Interviewer: The target is a bacterial uracil-DNA glycosylase-like domain-containing protein, with this sequence: MRVEHGFGPVWDAGSRVLVLGSVPSPKSREMRFYYGHPRNRFWPVMAAVFHDDGCLRECRDPDQIVGLRRDFALRHHMALWDVIESCDIDGASDASIRNAVPNDLSPIIMRSKIAHVFTTGAKAAQLYRKLCVPLLRAHGLDGMPMTQLPSTSPANAKADLPGLVEAYGCVARSVSQAS

The starting minibinder is: MEALRLEVADEGDEYAITGILRDEKTGEIKKVLLHVKKSELKELGIDPDSPELKELVVRKYEELMR

A model of the two together, with the target as the first chain:
Amino acid sequence: MRVEHGFGPVWDAGSRVLVLGSVPSPKSREMRFYYGHPRNRFWPVMAAVFHDDGCLRECRDPDQIVGLRRDFALRHHMALWDVIESCDIDGASDASIRNAVPNDLSPIIMRSKIAHVFTTGAKAAQLYRKLCVPLLRAHGLDGMPMTQLPSTSPANAKADLPGLVEAYGCVARSVSQAS
Amino acid sequence: MEALRLEVADEGDEYAITGILRDEKTGEIKKVLLHVKKSELKELGIDPDSPELKELVVRKYEELMR
């Protein structure tokens, strides 16, 4: 099935880091916002590493939680996007990604203070190196540091919440150092 | 749309082709990853090492963006 990202990046001129997945999950595309699956550990992990549970509020209105999470990312200077703008994919299987058109990360990097890219999972890192780095090189941005982090998806059954919090601590540290 | 550079990887019954393209109207650089059956290239008479592959990549990219 061919899918599109559909909802664009979260960023502003003050963003200092970029957290990058491969392609939004079906639930995230349905909600039109990042890491929307109820069992995805991304938002609990972000709450812990930033010491701010504002992204975890229970809301009746789905648009309210999207707004809170967007505001959380921006106030912590964390941009969110994915490698893939569009692709063919079977369900939520990142291994099945084919015929992919990547996002060009250069404009948001050039218009912000983003100084470090973090990928959520190995597939995002693989695709970033293959598809995004060549576009960044065309704009003189190929020196951008990248750190691969473990996937927060429930499909990554080997990762528990304390281990993910430990792994993602570098995101918050990078925001502090890039000021 | 112009294909500037292709990288071709042999993945068995397919090639994985990464292309760097330029939008001739805006000057913007684009990137695509395609998977093309070796049988399709044989049917079209296109050698993966040949310049004709660039035209195929442009056409397939434009189909994806339609």

Designer: Every structure and change in binding here is a computational prediction, with nothing measured.

Interviewer: The first candidate is E14->H/L33->E. The binder's E14 forms a salt bridge with target R98, while L33 lies against target L131 and makes backbone hydrogen bonds with N99 and A100. What happens?

Designer: It ranks far lower than the start, with no reliable placement on the target. Losing the salt bridge and putting a charge beside hydrophobic L131 could both contribute.

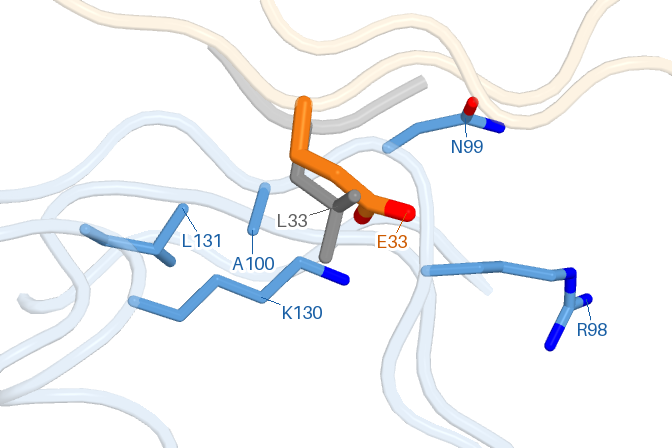
L33->E is shown with the old side chain in gray, the new one in orange, and target residues including N99, A100 and L131 in blue. The close-ups each come from a single predicted structure, whose polar contacts are dashed; the text counts only contacts that most of the models share.

Interviewer: What about K30->I/L33->F? The binder's K30 only grazes target L135.

Designer: This is a far poorer predicted binder, and its position is too uncertain to read contacts from. Phenylalanine is hydrophobic like leucine, but its ring may not fit beside target L131.

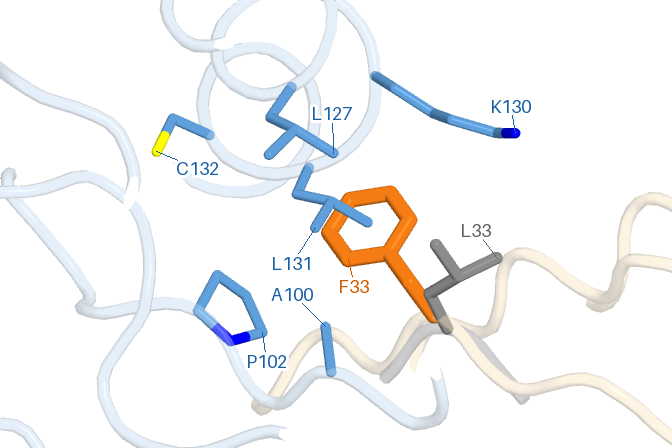
L33->F is overlaid on the earlier design's pose, near target A100, L127 and L131.

Interviewer: And L33->V/L34->I, where the binder's L34 just brushes target N99?

Designer: The predicted effect is strongly negative, again without a dependable pose. Both new side chains branch close to the backbone, and valine has less reach than leucine, so shape may matter here as well as hydrophobicity.

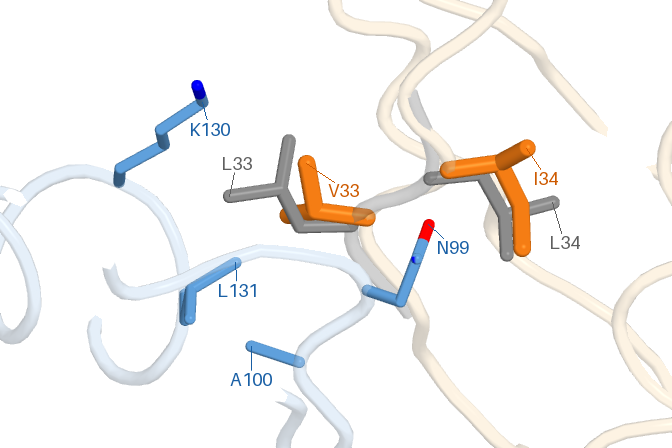
L33->V/L34->I appears with target N99, A100, K130 and L131.

Interviewer: The binder's H35, on its third strand, rests against target R98 and hydrogen bonds through its backbone to N99. What does H35->N do?

Designer: It is predicted to strengthen binding and becomes the best design so far. N35 keeps both contacts and adds a hydrogen bond to the backbone of target N99. That bond, well suited to a small amide, may outweigh the loss of the backbone bond between binder L33 and N99.

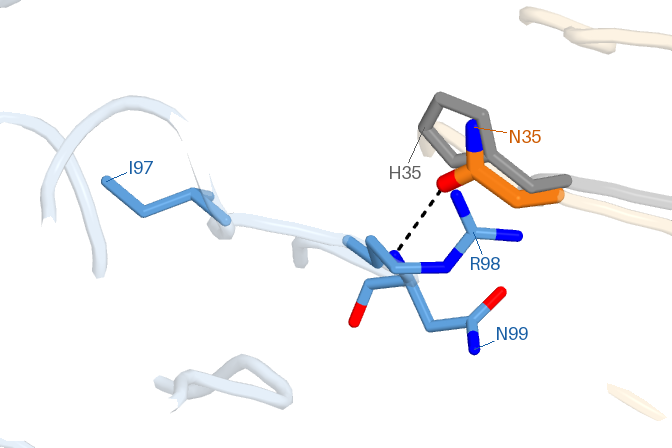
H35->N is shown beside target I97, R98 and N99.

Interviewer: With N35 in place, how does L33->W/L34->T fare? L33 now packs against target A100 and bonds to its backbone, and L34 still skims N99.

Designer: It ranks far below the best design so far, and no trustworthy complex emerges. Tryptophan may be too bulky where the two backbones meet, though the threonine could share the blame.

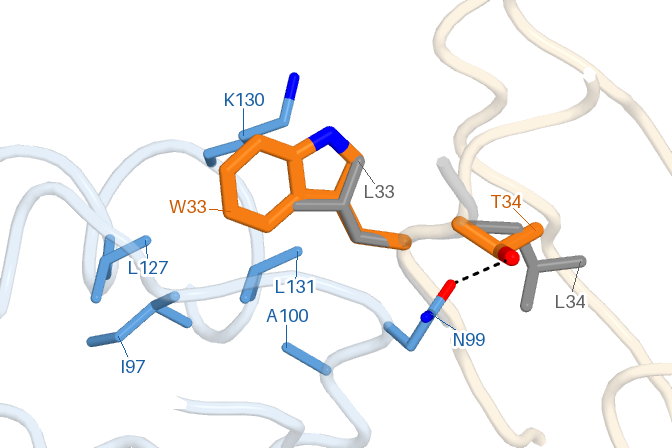
L33->W/L34->T is drawn with target residues including N99, A100 and L131.

Interviewer: D47->S changes a binder loop residue that has no lasting contact with the target. What is the effect?

Designer: The predicted effect is neutral, so D47 stays. Serine makes no steady contact either, which probably explains it.

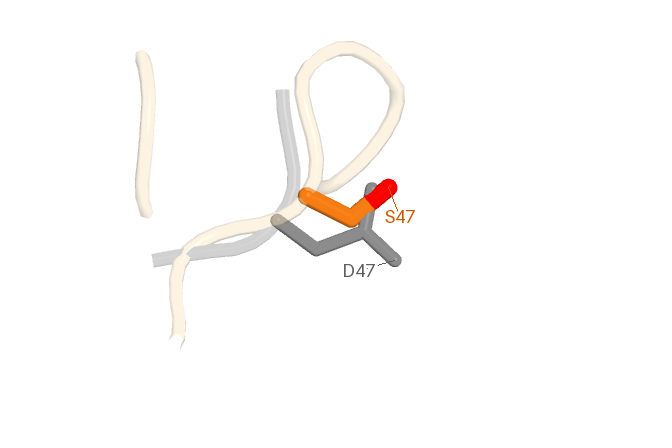
D47->S is shown with no target residue near enough to draw.

Interviewer: Next is I20->L/I29->W. On the binder's second strand, I20 has no stable target contact, while I29, on the third, currently leans on target A138.

Designer: That is a far better predicted binder, and both mutations are carried forward. W29 lies against A138 and H139 on a helical stretch of the target, and L20 lightly touches L135. Fuller coverage of this largely nonpolar surface may be the reason, but I can't credit either mutation alone.

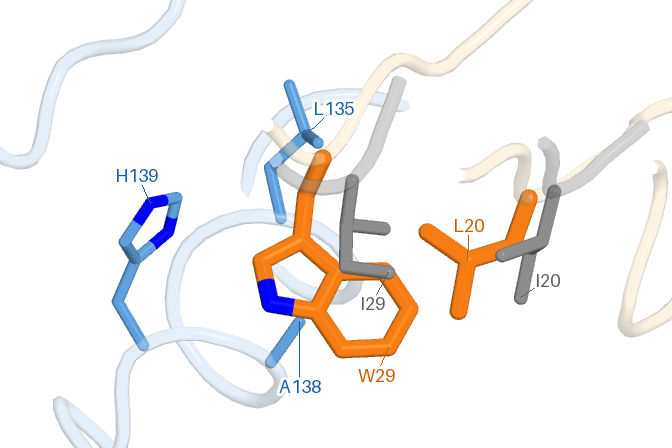
I20->L/I29->W appears beside target L135, A138 and H139.

Interviewer: The binder's K31 lies across target P102, L131, P134 and L135. What comes of K31->A?

Designer: It ranks higher and is now the best design so far. Alanine retains only P102 and L135, and packing is also lost between binder T18 and target K130, and between binder L33 and target A100. Those losses don't explain a gain. Perhaps this hydrophobic patch suits a methyl group better than a long, charged side chain.

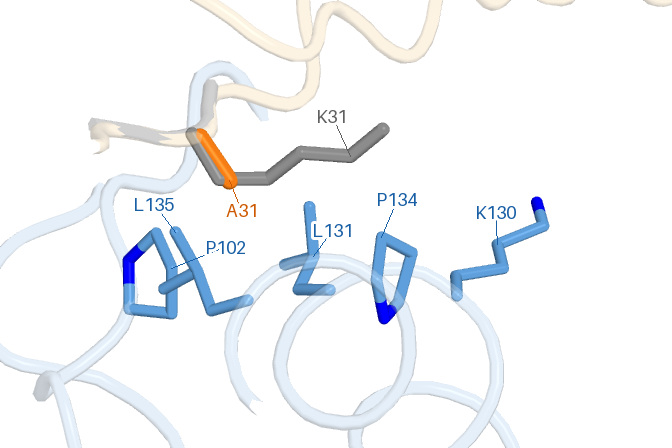
K31->A is shown among target P102, K130, L131, P134 and L135.

Interviewer: How about V32->Y/N35->Y? V32 has glancing contacts with target A100, V101, P102 and L131, and N35 meets R98 and hydrogen bonds with N99.

Designer: The pair is predicted to weaken binding. Y32 remains peripheral, and Y35 keeps the R98 contact and its own backbone bond but loses the bond to N99's backbone. That loss may be responsible, despite contacts gained by binder T18, L20 and L33, although Y32 could also play a part.

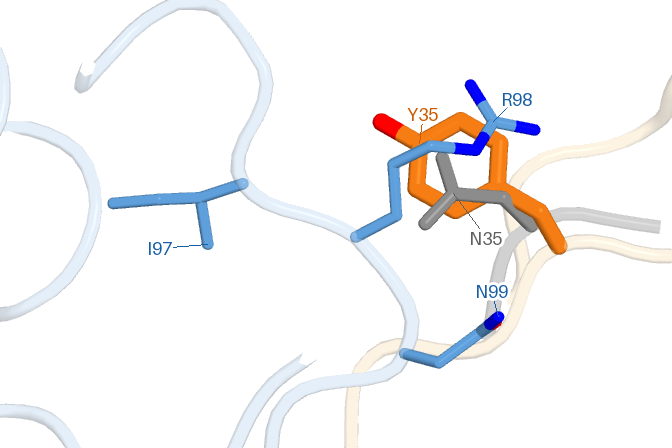
N35->Y is drawn next to target I97, R98 and N99.

Interviewer: M65, in the binder's second helix, sits against target V101. What does M65->I change?

Designer: Predicted binding is about the same, and methionine stays. Isoleucine hardly reaches V101, but binder L64 picks up that contact and may compensate.

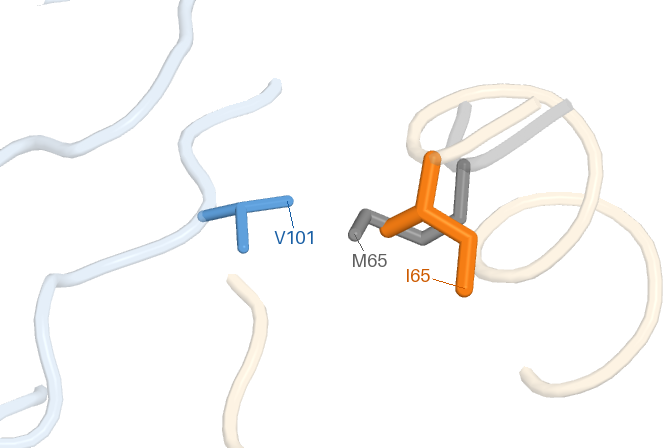
M65->I is shown with target V101.

Interviewer: And K30->R/L34->S? The old residues only brush target L135 and N99, respectively.

Designer: It ranks about level and isn't kept. The new residues make the same faint contacts, and binder L33 regains its packing against target A100. This tolerance at 30 and 34 points toward L33 as the likelier cause of the earlier large drops.

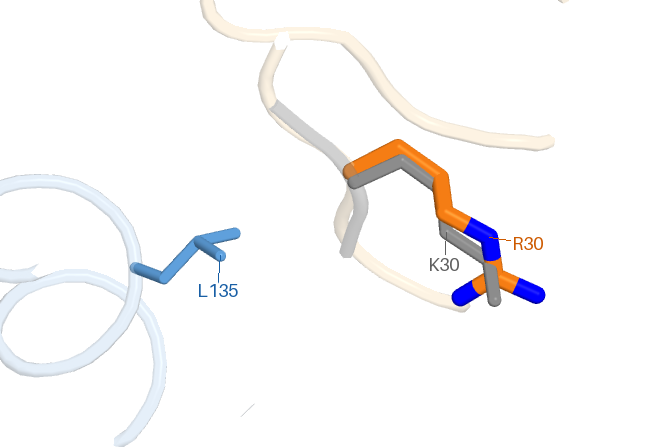
K30->R appears near target L135.

Interviewer: The binder's A31 nestles against target P102 and L135. What happens with A31->P?

Designer: The predicted effect is negative. Proline adds target L131, and binder L33 gains packing with A100, but binder W29 loses target H139 and binder Y61 loses target V101. Proline restricts the backbone and lacks an amide hydrogen, so it may distort the strand and shift the binder.

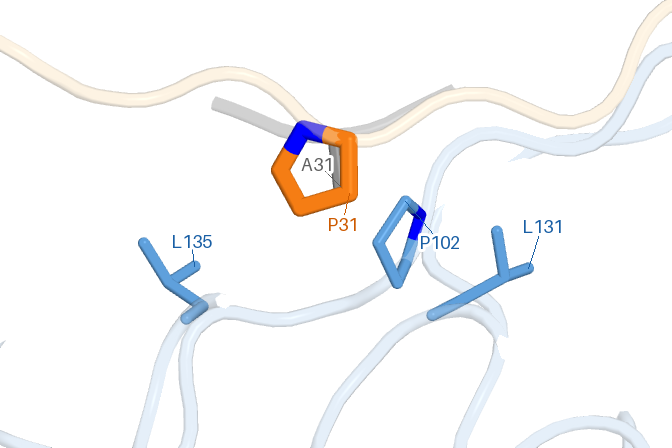
A31->P is shown against target P102, L131 and L135.

Interviewer: What about M65->A, shortening the side chain that meets target V101?

Designer: The ranking is essentially unchanged, so M65 remains. Alanine makes no consistent contact, and binder L64 again takes up V101. Methionine's contact appears dispensable.

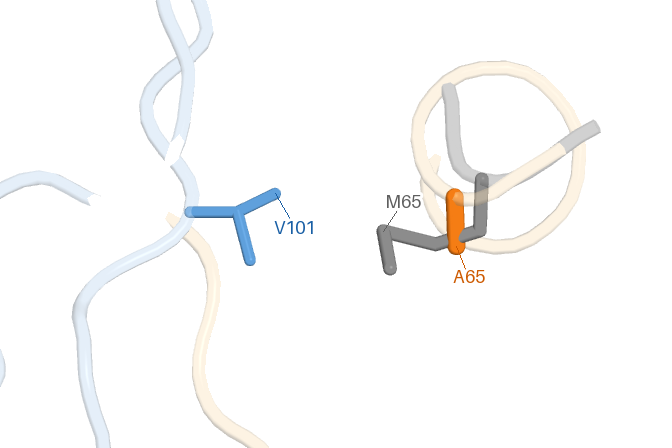
M65->A is drawn alongside target V101.

Interviewer: The binder's W29 covers target A138 and H139. How does W29->L compare?

Designer: It is a comparable predicted binder, and W29 is retained. Leucine keeps A138 but loses H139, and binder Y61 comes off target V101. So neither the large ring nor its H139 contact seems necessary for the earlier gain.

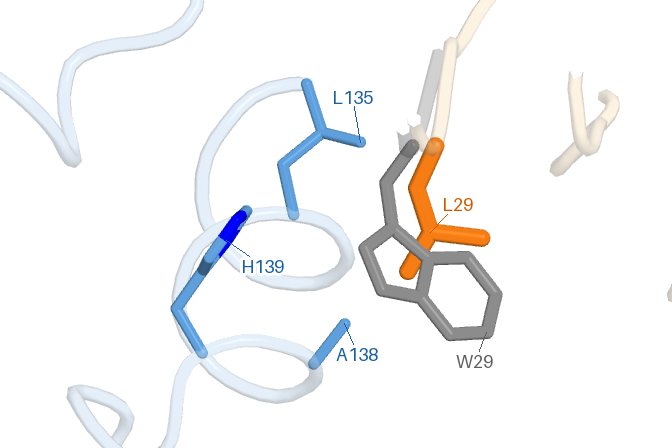
W29->L appears with target L135, A138 and H139.

Interviewer: Now take E14->Q/L33->K. E14 still pairs with target R98, and L33 touches L131 and bonds to the backbone of A100.

Designer: This is predicted to weaken binding greatly, leaving no credible bound arrangement. Glutamine removes the charge facing R98, and lysine brings one to a nonpolar contact. Either could be costly.

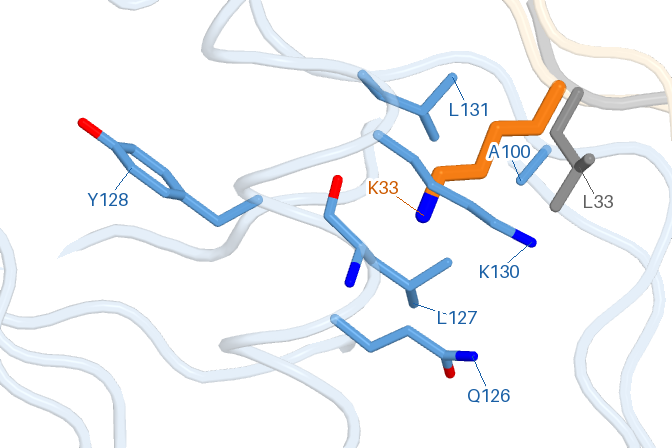
L33->K is overlaid on the earlier design's pose, near target A100, L127, K130 and L131.

Interviewer: A31->G removes the methyl group facing target P102 and L135. What follows?

Designer: There is no appreciable predicted change, and alanine stays. Glycine only skims target V101, P102 and L135, while binder T18 regains target K130. This suggests that alanine's advantage comes more from removing lysine than from its own packing.

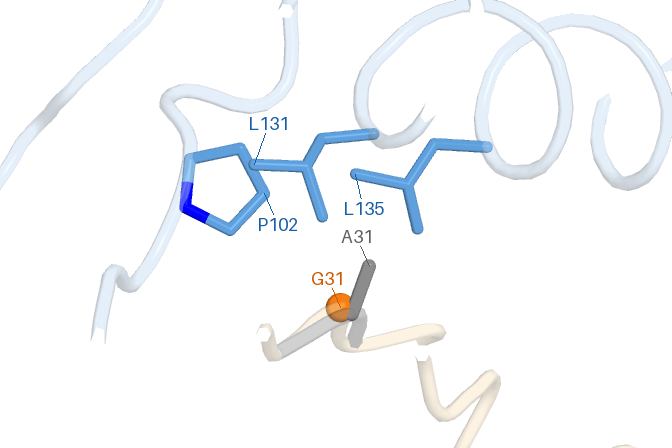
A31->G is shown near target P102, L131 and L135.

Interviewer: And W29->I/N35->F? W29 contacts target A138 and H139, while N35 rests on R98 and hydrogen bonds with N99.

Designer: That candidate ranks lower. I29 lies against target L135 and A138, and binder T18 and L33 regain contacts with K130 and N99, respectively. F35 keeps R98 and its own backbone bond but, like tyrosine, loses the bond to N99's backbone. That shared loss is a plausible cause, though I29 may contribute.

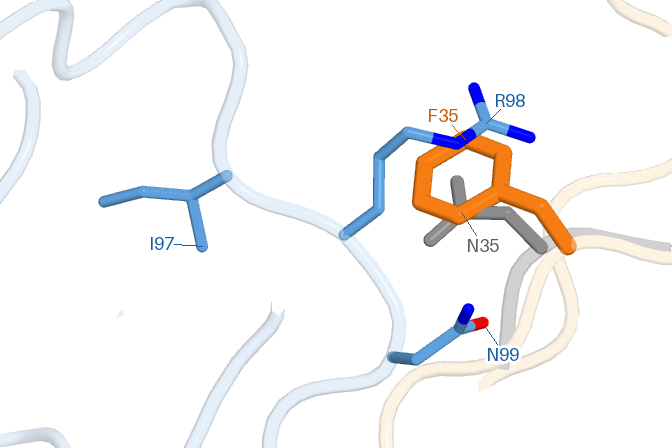
N35->F is drawn beside target I97, R98 and N99.

Interviewer: Which design is best overall?

Designer: The one carrying I20->L/I29->W/K31->A/H35->N. It is a far better predicted binder than the start, with a confidently modelled interface: MEALRLEVADEGDEYAITGLLRDEKTGEWKAVLLNVKKSELKELGIDPDSPELKELVVRKYEELMR

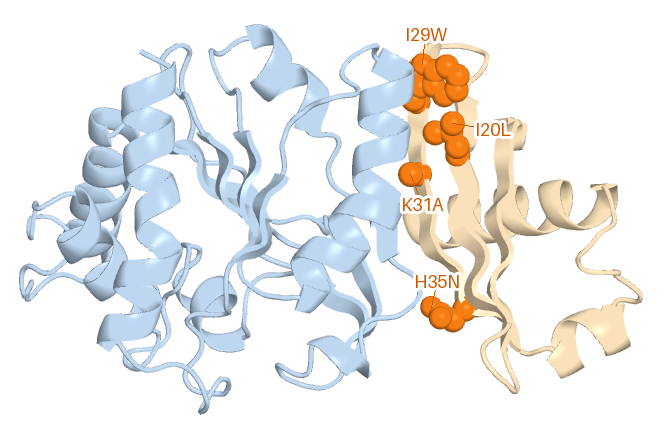
The final complex shows the target in pale blue and the binder in pale orange, with side chains that differ from the start as orange spheres.

Interviewer: So what does this target want from a binder?

Designer: The predictions favor a strand that bonds to the target's backbone at N99 and A100 and presents nonpolar side chains to the helical surface from L131 to A138. They favor leucine at binder position 33, against target L131. Every candidate with a charged, aromatic or shorter residue there ranks far lower, though each carries a second mutation. At 35 they favor asparagine, probably for its extra bond to target N99. Binder E14 supplies the salt bridge to target R98 and seems prudent to keep, although it is never changed alone.

At binder position 31, facing target P102 and L135, alanine or glycine suits the models, while lysine and proline are best avoided. They also favor leucine at 20, which rests on target P134 in the final complex, together with tryptophan or leucine at 29, against target A138.

The binder's second helix completes the interface, with Y61 and M65 on target V101 and L64 on target R2 and N99. Position 65 tolerates isoleucine or alanine, just as the binder tolerates K30->R/L34->S and D47->S, but none of these brings a predicted gain.